Biochemist: The target is a bacterial ABM domain-containing protein, with this sequence: MFLVIWKFEINEKLQKEFEELYGQNGKWVKLFKNDNSYIKTELIKDISQPNIYVTIDHWKSKSIYEKFLKESKVQFEIIDQEGEGLTKSEIKIGWFETLENI

The starting nanobody, numbered sequentially along the chain as the target is, reads: DVQLVESGGGLVQAGGSLRLSCAASGFTFSDSDMYWGRQAPGKGREWVSGISDDGSQTAYASSVKGRFTISRDNAKNTLYLQMNNLKPEDTALYYCVKRSVFAADAESREERIDYWGQGTQVTVSS

Predicted structure:
């Protein structure tokens, strides 16, 4: 299993809008679901820092995720532009693979 | 020098149609994804449509989907936006946008350079 992890600091007054865009019924998850290799997104909030969120996107493999990025680049950019004002910062934590039998 | 020159704007009644054009020069047009953006009075910029370099992918903001159609003619270095069933809320300055290559790097926000034309005014009366 392949994971993409992002960290966000949001604009404090736009928490609801951020959660709507990045949540399970939001445009990001809707876009990802168009690909059969997408599994799920977890949107989590830092308990101690209420303006800090993390997303964990689950994909079947790295190569399939890279293909999705190439094939969806135009819609990706439109959604990304829609969300630009909701966040103060967006940091890619990284790309990860789950370890089998651990 | 990247140049983007929009045309085709004007005053139109609600329900009407307009076709915007963007003449591009100073770069290899057929290698660039292209977008249409707009800015309504007192509002921020909004990206309303995009098209990939070869035209194989198109995308639309939900506010215009089903009413606007983006297209390109790579032989003429021209980007188009067909706008149908126009509404007063479509009133804006419309811009042709070229985005630099987007790097999906793991460490930070990528550096990107967007080139915007001067825009063409679309005004939709009720």
């Amino acid at each position: 299993m392949f994971l993409v992890i992002w960290k966000f600091e949001i604009n404090e007054k736009l928490q609801k809008e951020f959660e709507e865009l990045y949540g399970q019924n939001g445009k990001w998850v809707k876009l990802f679901k168009n690909d059969n290799s997408y599994i799920k997104t977890e949107l989590i909030k830092d308990i101690s820092q209420p303006n800090i969120y993390v997303t964990i996107d689950h994909w079947k493999s790295k190569s399939i995720y890279e293909k999705f990025l190439k094939e969806s680049k135009v819609q990706f950019e439109i959604i990304d532009q829609e969300g630009e004002g909701l966040t103060k910062s967006e940091i890619k934590i990284g790309w990860f693979e789950t370890l089998e039998n651990i | 020098d990247v140049q983007l020159v929009e045309s085709g704007g004007g005053l139109v009644q609600a329900g009407g149609s307009l076709r915007l054009s963007c003449a591009a020069s100073g770069f290899t047009f057929s290698d660039s994804d292209m977008y249409w953006g707009r800015q309504a009075p007192g509002k921020g910029r909004e990206w309303v449509s995009g098209i990939s370099d070869d035209g194989s992918q198109t995308a639309y903001a939900s506010s215009v989907k089903g009413r606007f159609t983006i297209s390109r003619d790579n032989a003429k270095n021209t980007l188009y936006l067909q706008m149908n069933n126009l509404k007063p809320e479509d009133t804006a300055l419309y811009y042709c946008v070229k985005r630099s290559v987007f790097a999906a790097d793991a460490e930070s926000r990528e550096e990107r350079i967007d080139y915007w034309g001067q825009g063409t005014q679309v005004t939709v009366s009720s």

Structural biologist: Every structure and binding effect we discuss is a computed prediction, not a measurement.

Biochemist: What does the first step, p.Asp53Asn/p.Phe102Ile, do to the nanobody?

Structural biologist: Asp53 in CDR2 only grazes the target's Lys73, and Phe102 in CDR3 has no lasting contact. Predicted binding is essentially unchanged, so the starting design remains the incumbent, our running best. Asn53 stays marginal and Ile102 finds no partner, which probably explains the tie, even though the binder's Arg99 adds a salt bridge to the target's Glu84.

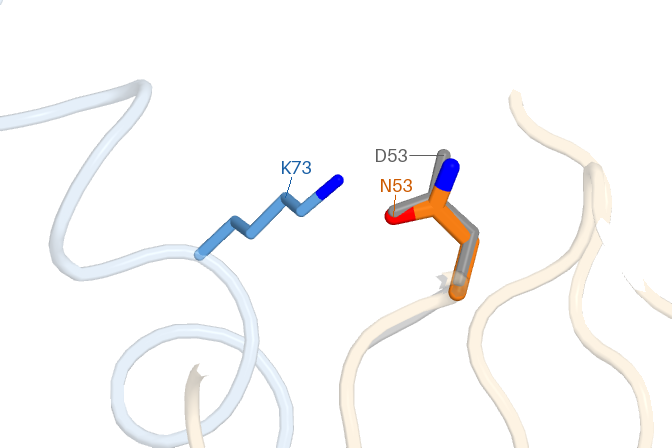
The p.Asp53Asn change beside target Lys73, with the old side chain gray, the new one orange and the target blue. The close-ups each come from a single predicted structure, whose polar contacts are dashed; the text follows the consensus of the predictions, so the two can differ.

Biochemist: And p.Arg99Tyr/p.Phe102Val?

Structural biologist: Arg99 in CDR3 forms a salt bridge with Glu77 on a target helix, while Phe102 is unengaged. The result is a large predicted loss, with no reliable docked arrangement. Removing a positive charge from an acidic surface is the likely cause, though the changes are not tested separately.

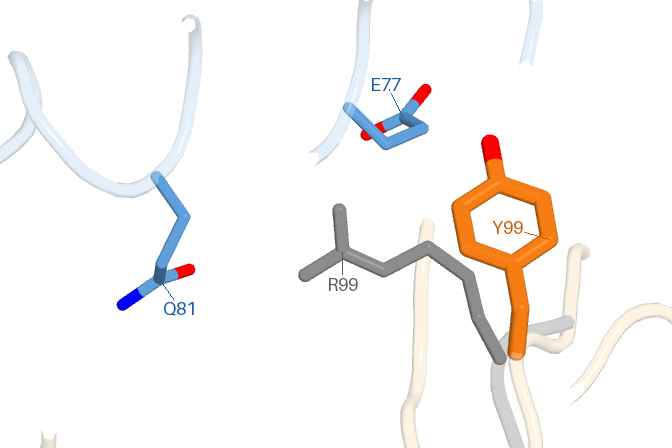
The p.Arg99Tyr change laid onto the earlier pose, with target Glu77 and Gln81.

Biochemist: What about p.Asp33Ile/p.Arg99Lys/p.Arg112Ser?

Structural biologist: All three original residues form salt bridges with the target: Asp33 in CDR1 with Lys73, Arg99 with Glu77, and Arg112 in CDR3 with Asp80. The modelled interaction gets much weaker, and the binder cannot be placed with confidence. Lysine keeps the charge at 99, but isoleucine and serine are neutral, so lost charge pairing is a plausible explanation.

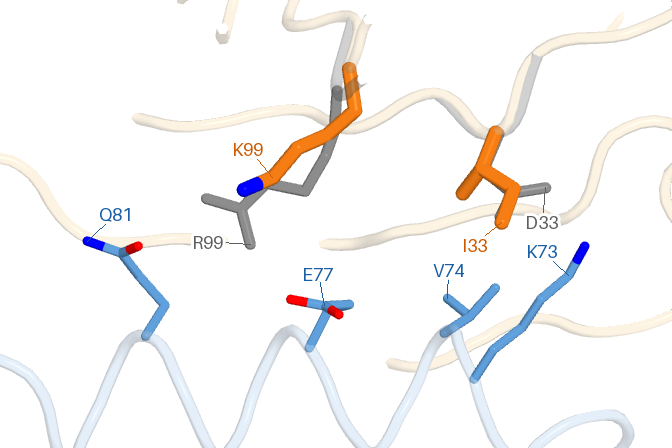
The p.Arg99Lys and p.Asp33Ile changes laid onto the earlier pose, with target Lys73, Val74, Glu77 and Gln81.

Biochemist: How does p.Tyr35Gln/p.Ile51Val/p.Arg112Trp fare?

Structural biologist: Tyr35 in CDR1 rests against the target's Glu77 and Ile78, Ile51 in CDR2 brushes Val74, and Arg112 pairs with Asp80. This variant underperforms badly in silico, again without a dependable pose. It gives up both an aromatic packing surface and a salt bridge, and either could matter.

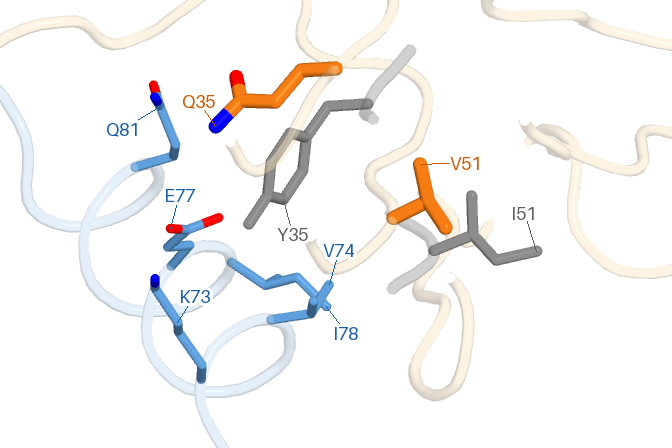
The p.Tyr35Gln and p.Ile51Val changes, with target Lys73, Val74, Glu77, Ile78 and Gln81.

Biochemist: What happens with p.Asp33Asn/p.Arg112Ser?

Structural biologist: These replace the binder's partners for Lys73 and Asp80. The variant is predicted to bind more weakly. Asn33 only skims Lys73 and Val74, and Ser112 loses touch with the target. The binder's Tyr35 gains a hydrogen bond to Glu77, and framework residue Trp47 settles against that same glutamate, but these apparently cannot make up for the salt bridges.

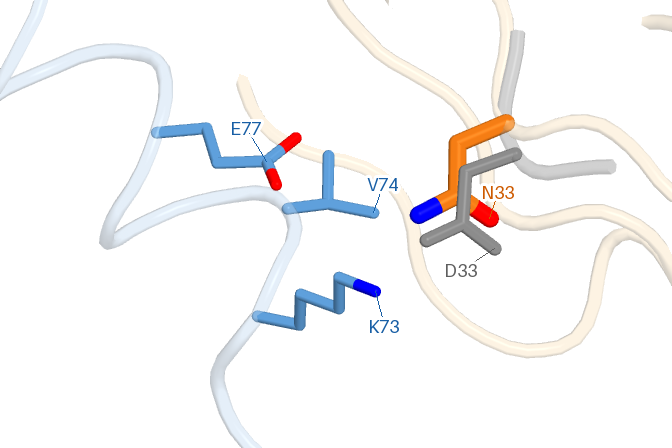
The p.Asp33Asn change, with target Lys73, Val74 and Glu77.

Biochemist: Next is p.Phe102Tyr/p.Glu107Thr. What were those residues doing?

Structural biologist: Very little: Phe102 has no stable contact, and Glu107, also in CDR3, just reaches Lys92 on a target strand. The pair is computed to be favorable and becomes the incumbent. Tyr102 lies against the target's Leu69, Lys73, Phe76 and Glu77 and hydrogen-bonds to the Leu69 backbone, while Thr107 bonds backbone to backbone with Lys92. The binder's Arg99 picks up Asp80 and its Trp47 engages Glu77 and Gln81, although its Gln57 releases the Glu71 backbone. CDR3 seems better seated, but neither change can take sole credit.

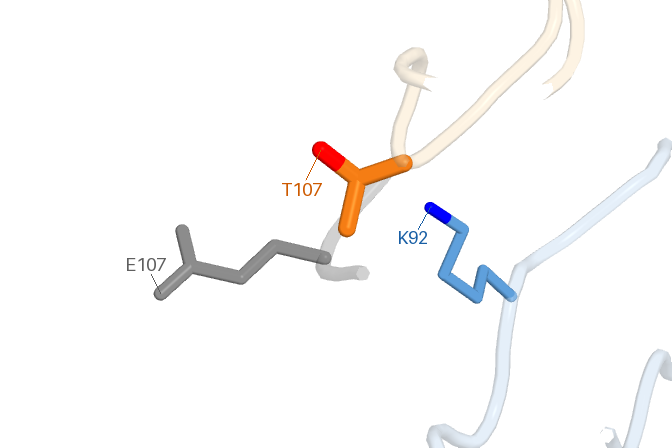
The p.Glu107Thr change beside target Lys92.

Biochemist: From there, what does p.Tyr102Phe/p.Arg109Thr/p.Arg112Tyr do?

Structural biologist: Tyr102 holds the contacts just described. Arg109 in CDR3 hydrogen-bonds to the target's Glu84, Thr87 and Lys88, and meets Glu90 through both its backbone and a salt bridge. Arg112 bridges to Asp80 and Glu90. The predicted loss is large. The binder shifts, and none of the new residues keeps a steady contact. I suspect the arginines were anchoring the loop to the acidic patch.

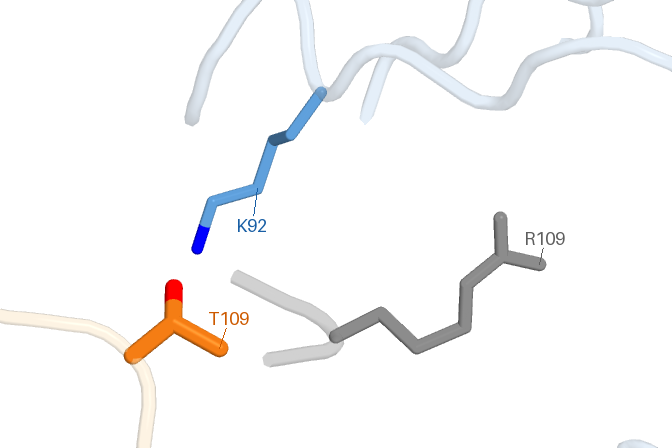
The p.Arg109Thr change near target Lys92, with the old binder laid onto the new pose.

Biochemist: What about p.Asp105Tyr alone?

Structural biologist: Asp105 in CDR3 makes only glancing contact with the target's Lys92. The modelled interaction gets stronger, and this is the new incumbent. Tyr105 packs against Leu69 and Trp95 and forms a backbone hydrogen bond with Lys92. As a single change, it earns the credit, probably because an aromatic ring can cover hydrophobic surface that a small, charged aspartate cannot.

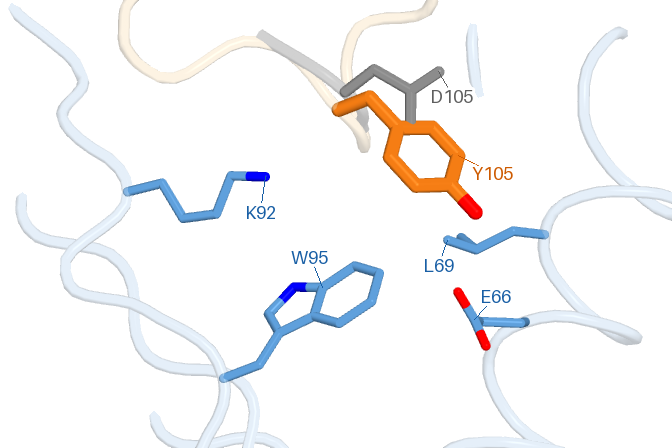
The p.Asp105Tyr change, with target Glu66, Leu69, Lys92 and Trp95.

Biochemist: And p.Asp53Gly?

Structural biologist: Asp53 still sits at the fringe of the target's Lys73. The computed effect is neutral, and the incumbent stays. Gly53 has no lasting contact, and the binder's Tyr105 loses its backbone bond to Lys92, suggesting that neither that bond nor the aspartate contributes much.

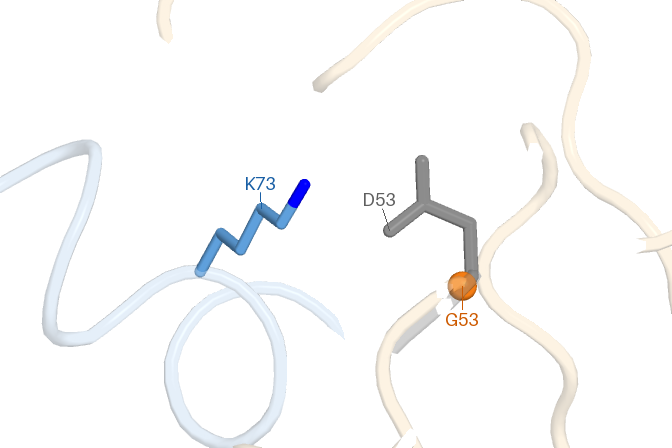
The p.Asp53Gly change beside target Lys73.

Biochemist: Then comes p.Tyr102Phe/p.Ala106Ser/p.Thr107Glu, which includes two reversions.

Structural biologist: Tyr102 packs on the helix and bonds to the Leu69 backbone, Ala106 in CDR3 lightly touches the target's Trp6 and Lys92, and Thr107 pairs with the Lys92 backbone. The variant outperforms the incumbent in silico and replaces it. Phe102 keeps the packing, so the hydroxyl looks dispensable here. Ser106 gains a backbone hydrogen bond with Lys92, and Glu107 adds a salt bridge to it while keeping the backbone pairing. Elsewhere in the binder, Tyr105 now bonds to Glu66 rather than Lys92, and Arg109 trades hydrogen bonds with Glu84 and Thr87 for a salt bridge with Asp80.

Biochemist: Why would the original residues work now?

Structural biologist: Perhaps Tyr105 and Ser106 hold the loop where Phe102 and Glu107 can reach their partners. A side chain's value can depend on its neighbors.

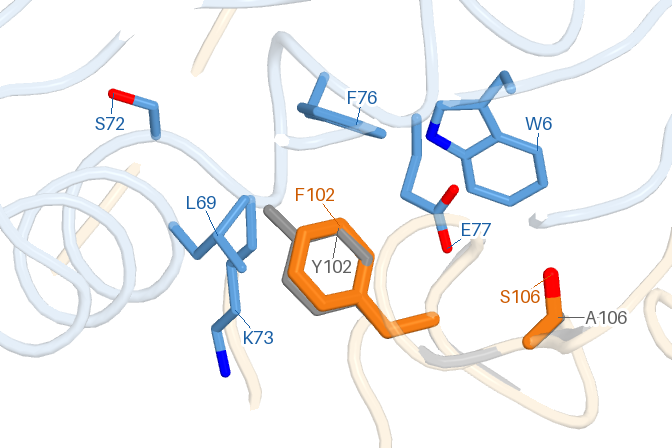
The p.Tyr102Phe and p.Ala106Ser changes, with target Trp6, Leu69, Ser72, Lys73, Phe76 and Glu77.

Biochemist: What does p.Ala59Pro/p.Phe102Leu give?

Structural biologist: Ala59 in CDR2 sits against the target's Val74 and Gln75, and Phe102 against Leu69, Lys73, Phe76 and Glu77. The combination is computed to be strongly unfavorable. Pro59 keeps those neighbors and adds Ile78, but Leu102 disengages, and framework residues Arg45 and Trp47 lose their backbone bonds with Gln81. Leucine may fill the ring's place poorly, or proline may disturb the binder's seating.

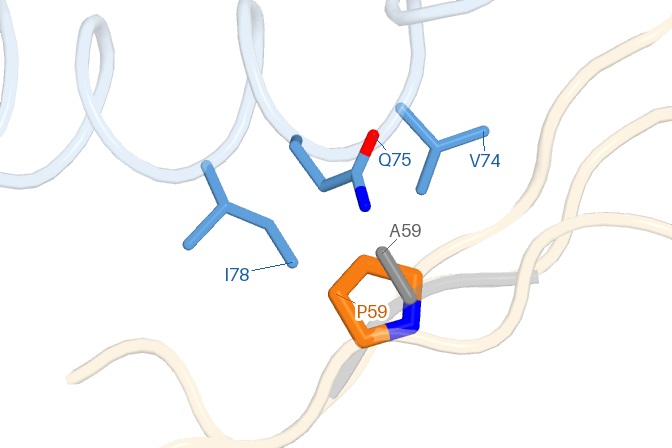
The p.Ala59Pro change, with target Val74, Gln75 and Ile78.

Biochemist: How about p.Asp53Glu?

Structural biologist: The aspartate hardly reaches the target's Lys73. Predicted binding stays level, so the change is not kept. The longer Glu53 does form a salt bridge with Lys73, but that lysine already pairs with the binder's Asp33, so another partner may add little.

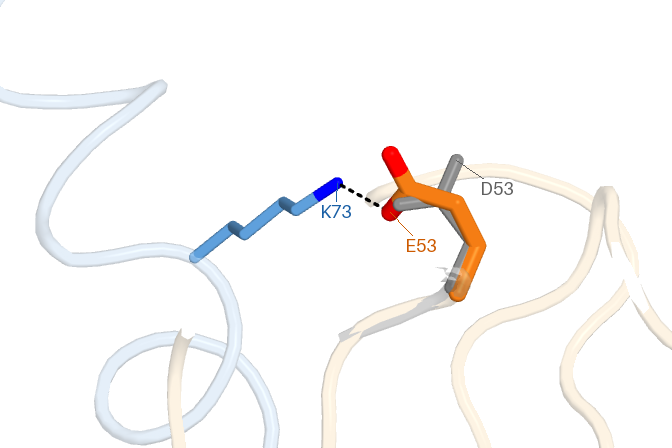
The p.Asp53Glu change beside target Lys73.

Biochemist: And p.Tyr35Glu?

Structural biologist: Tyr35 now covers the target's Val74, Glu77 and Ile78. The variant is predicted to bind far more weakly, and no trustworthy pose emerges. Glutamate removes the ring and would put a negative charge near Glu77, both plausible penalties.

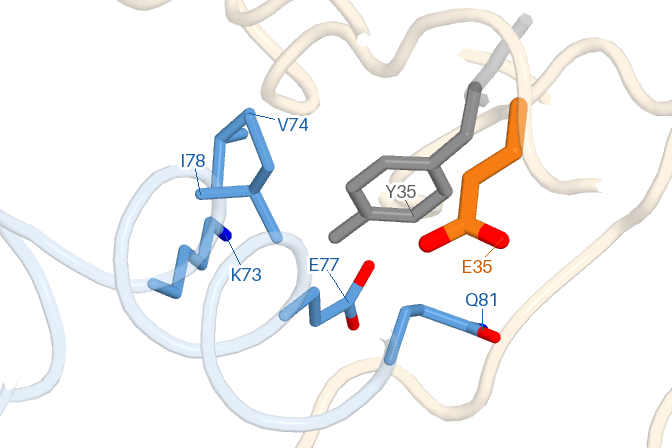
The p.Tyr35Glu change, with target Lys73, Val74, Glu77, Ile78 and Gln81.

Biochemist: What comes of p.Arg99Asn/p.Val101Leu/p.Glu107Asn?

Structural biologist: Arg99 bridges to the target's Glu77 and Asp80, Val101 in CDR3 grazes Glu77, and Glu107 holds Lys92 by backbone and charge. This step brings a predicted loss. Asn99 manages a hydrogen bond to Glu77, Leu101 remains peripheral, and Asn107 keeps only the backbone pairing. The framework's bonds to Gln81 and Tyr105's bond to Glu66 also disappear. Neutral amides seem poor substitutes for these charges, though the costs cannot be separated.

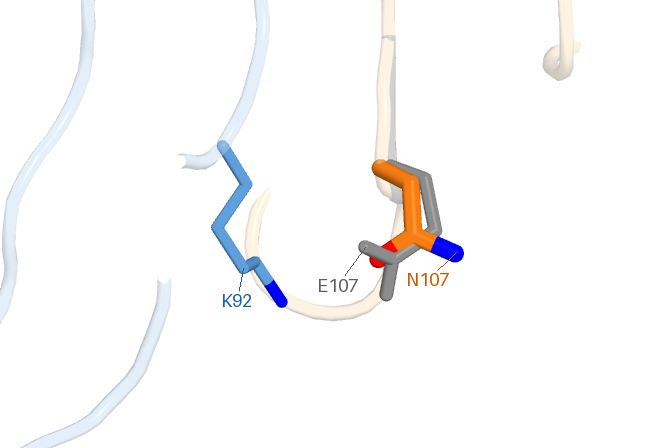
The p.Glu107Asn change beside target Lys92.

Biochemist: And p.Ser52Gly/p.Asp114Glu?

Structural biologist: Ser52 in CDR2 brushes the target's Lys73 and Val74, while Asp114 in CDR3 lies near the similarly charged Glu84. The modelled interaction is about the same, and the incumbent stands. Gly52 still skims Val74, and Glu114 leaves the like charges close together, so little has changed chemically.

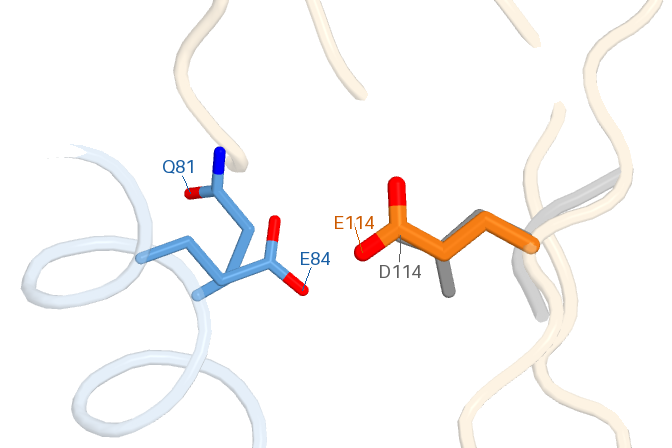
The p.Asp114Glu change, with target Gln81 and Glu84.

Biochemist: What does p.Tyr35Leu do?

Structural biologist: It replaces the ring covering the target's Val74, Glu77 and Ile78 with a smaller hydrophobic group. The modelled interaction gets much weaker. Leu35 retains only Glu77, while the binder's Trp47 loses its bond to Gln81 and its Gln57 slips from Ser72 and Val74. Alongside the glutamate result, this suggests that the site needs tyrosine's size and shape, and that hydrophobicity alone is not enough.

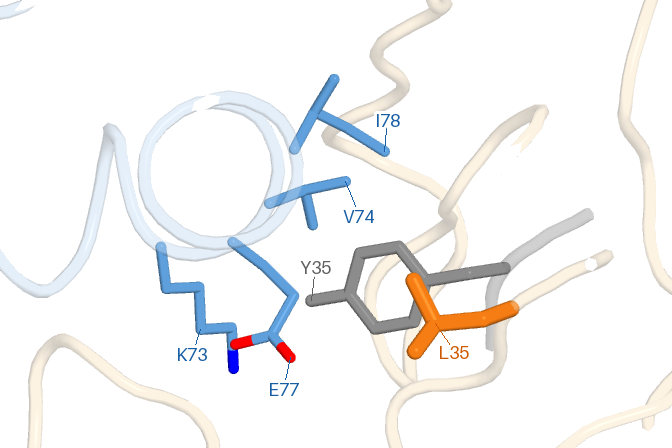
The p.Tyr35Leu change, with target Lys73, Val74, Glu77 and Ile78.

Biochemist: Which design comes out best overall?

Structural biologist: The incumbent from step ten, which has a confidently modelled interface and is predicted to bind far more tightly than the start. After the reversions, its net changes are just p.Asp105Tyr/p.Ala106Ser: DVQLVESGGGLVQAGGSLRLSCAASGFTFSDSDMYWGRQAPGKGREWVSGISDDGSQTAYASSVKGRFTISRDNAKNTLYLQMNNLKPEDTALYYCVKRSVFAAYSESREERIDYWGQGTQVTVSS

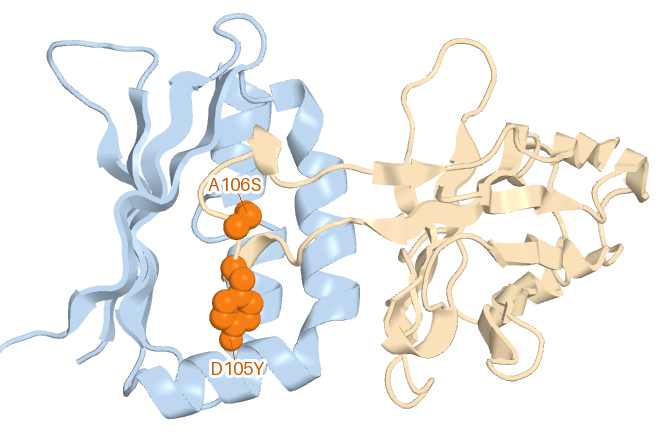
The whole final complex, with the target pale blue, the binder pale orange and the side chains that differ from the start as orange spheres.

Biochemist: So what does this target want from a binder?

Structural biologist: The predictions favor aromatic rings against its helical surface: the binder's Tyr35 over Val74 and Ile78, phenylalanine or tyrosine at 102 beside Leu69 and Phe76, and Tyr105 spanning Leu69 and the strand residue Trp95. The binder's Trp47, Gln57 and Ala59 add support along the helices, and its residues 104, 106 and 107 make backbone hydrogen bonds with Lys92.

They also favor complementary charges, although that evidence comes from combined changes. The binder's Arg99, Arg109 and Arg112 face the acidic patch of Glu77, Asp80 and Glu90, while its Asp33 and Glu107 meet Lys73 and Lys92. Binder position 53 tolerates every substitution tried, without a predicted gain. The things to avoid, on these predictions, are replacing Tyr35 with a smaller or acidic residue, stripping the CDR3 arginines and, less certainly, giving up the ring at 102.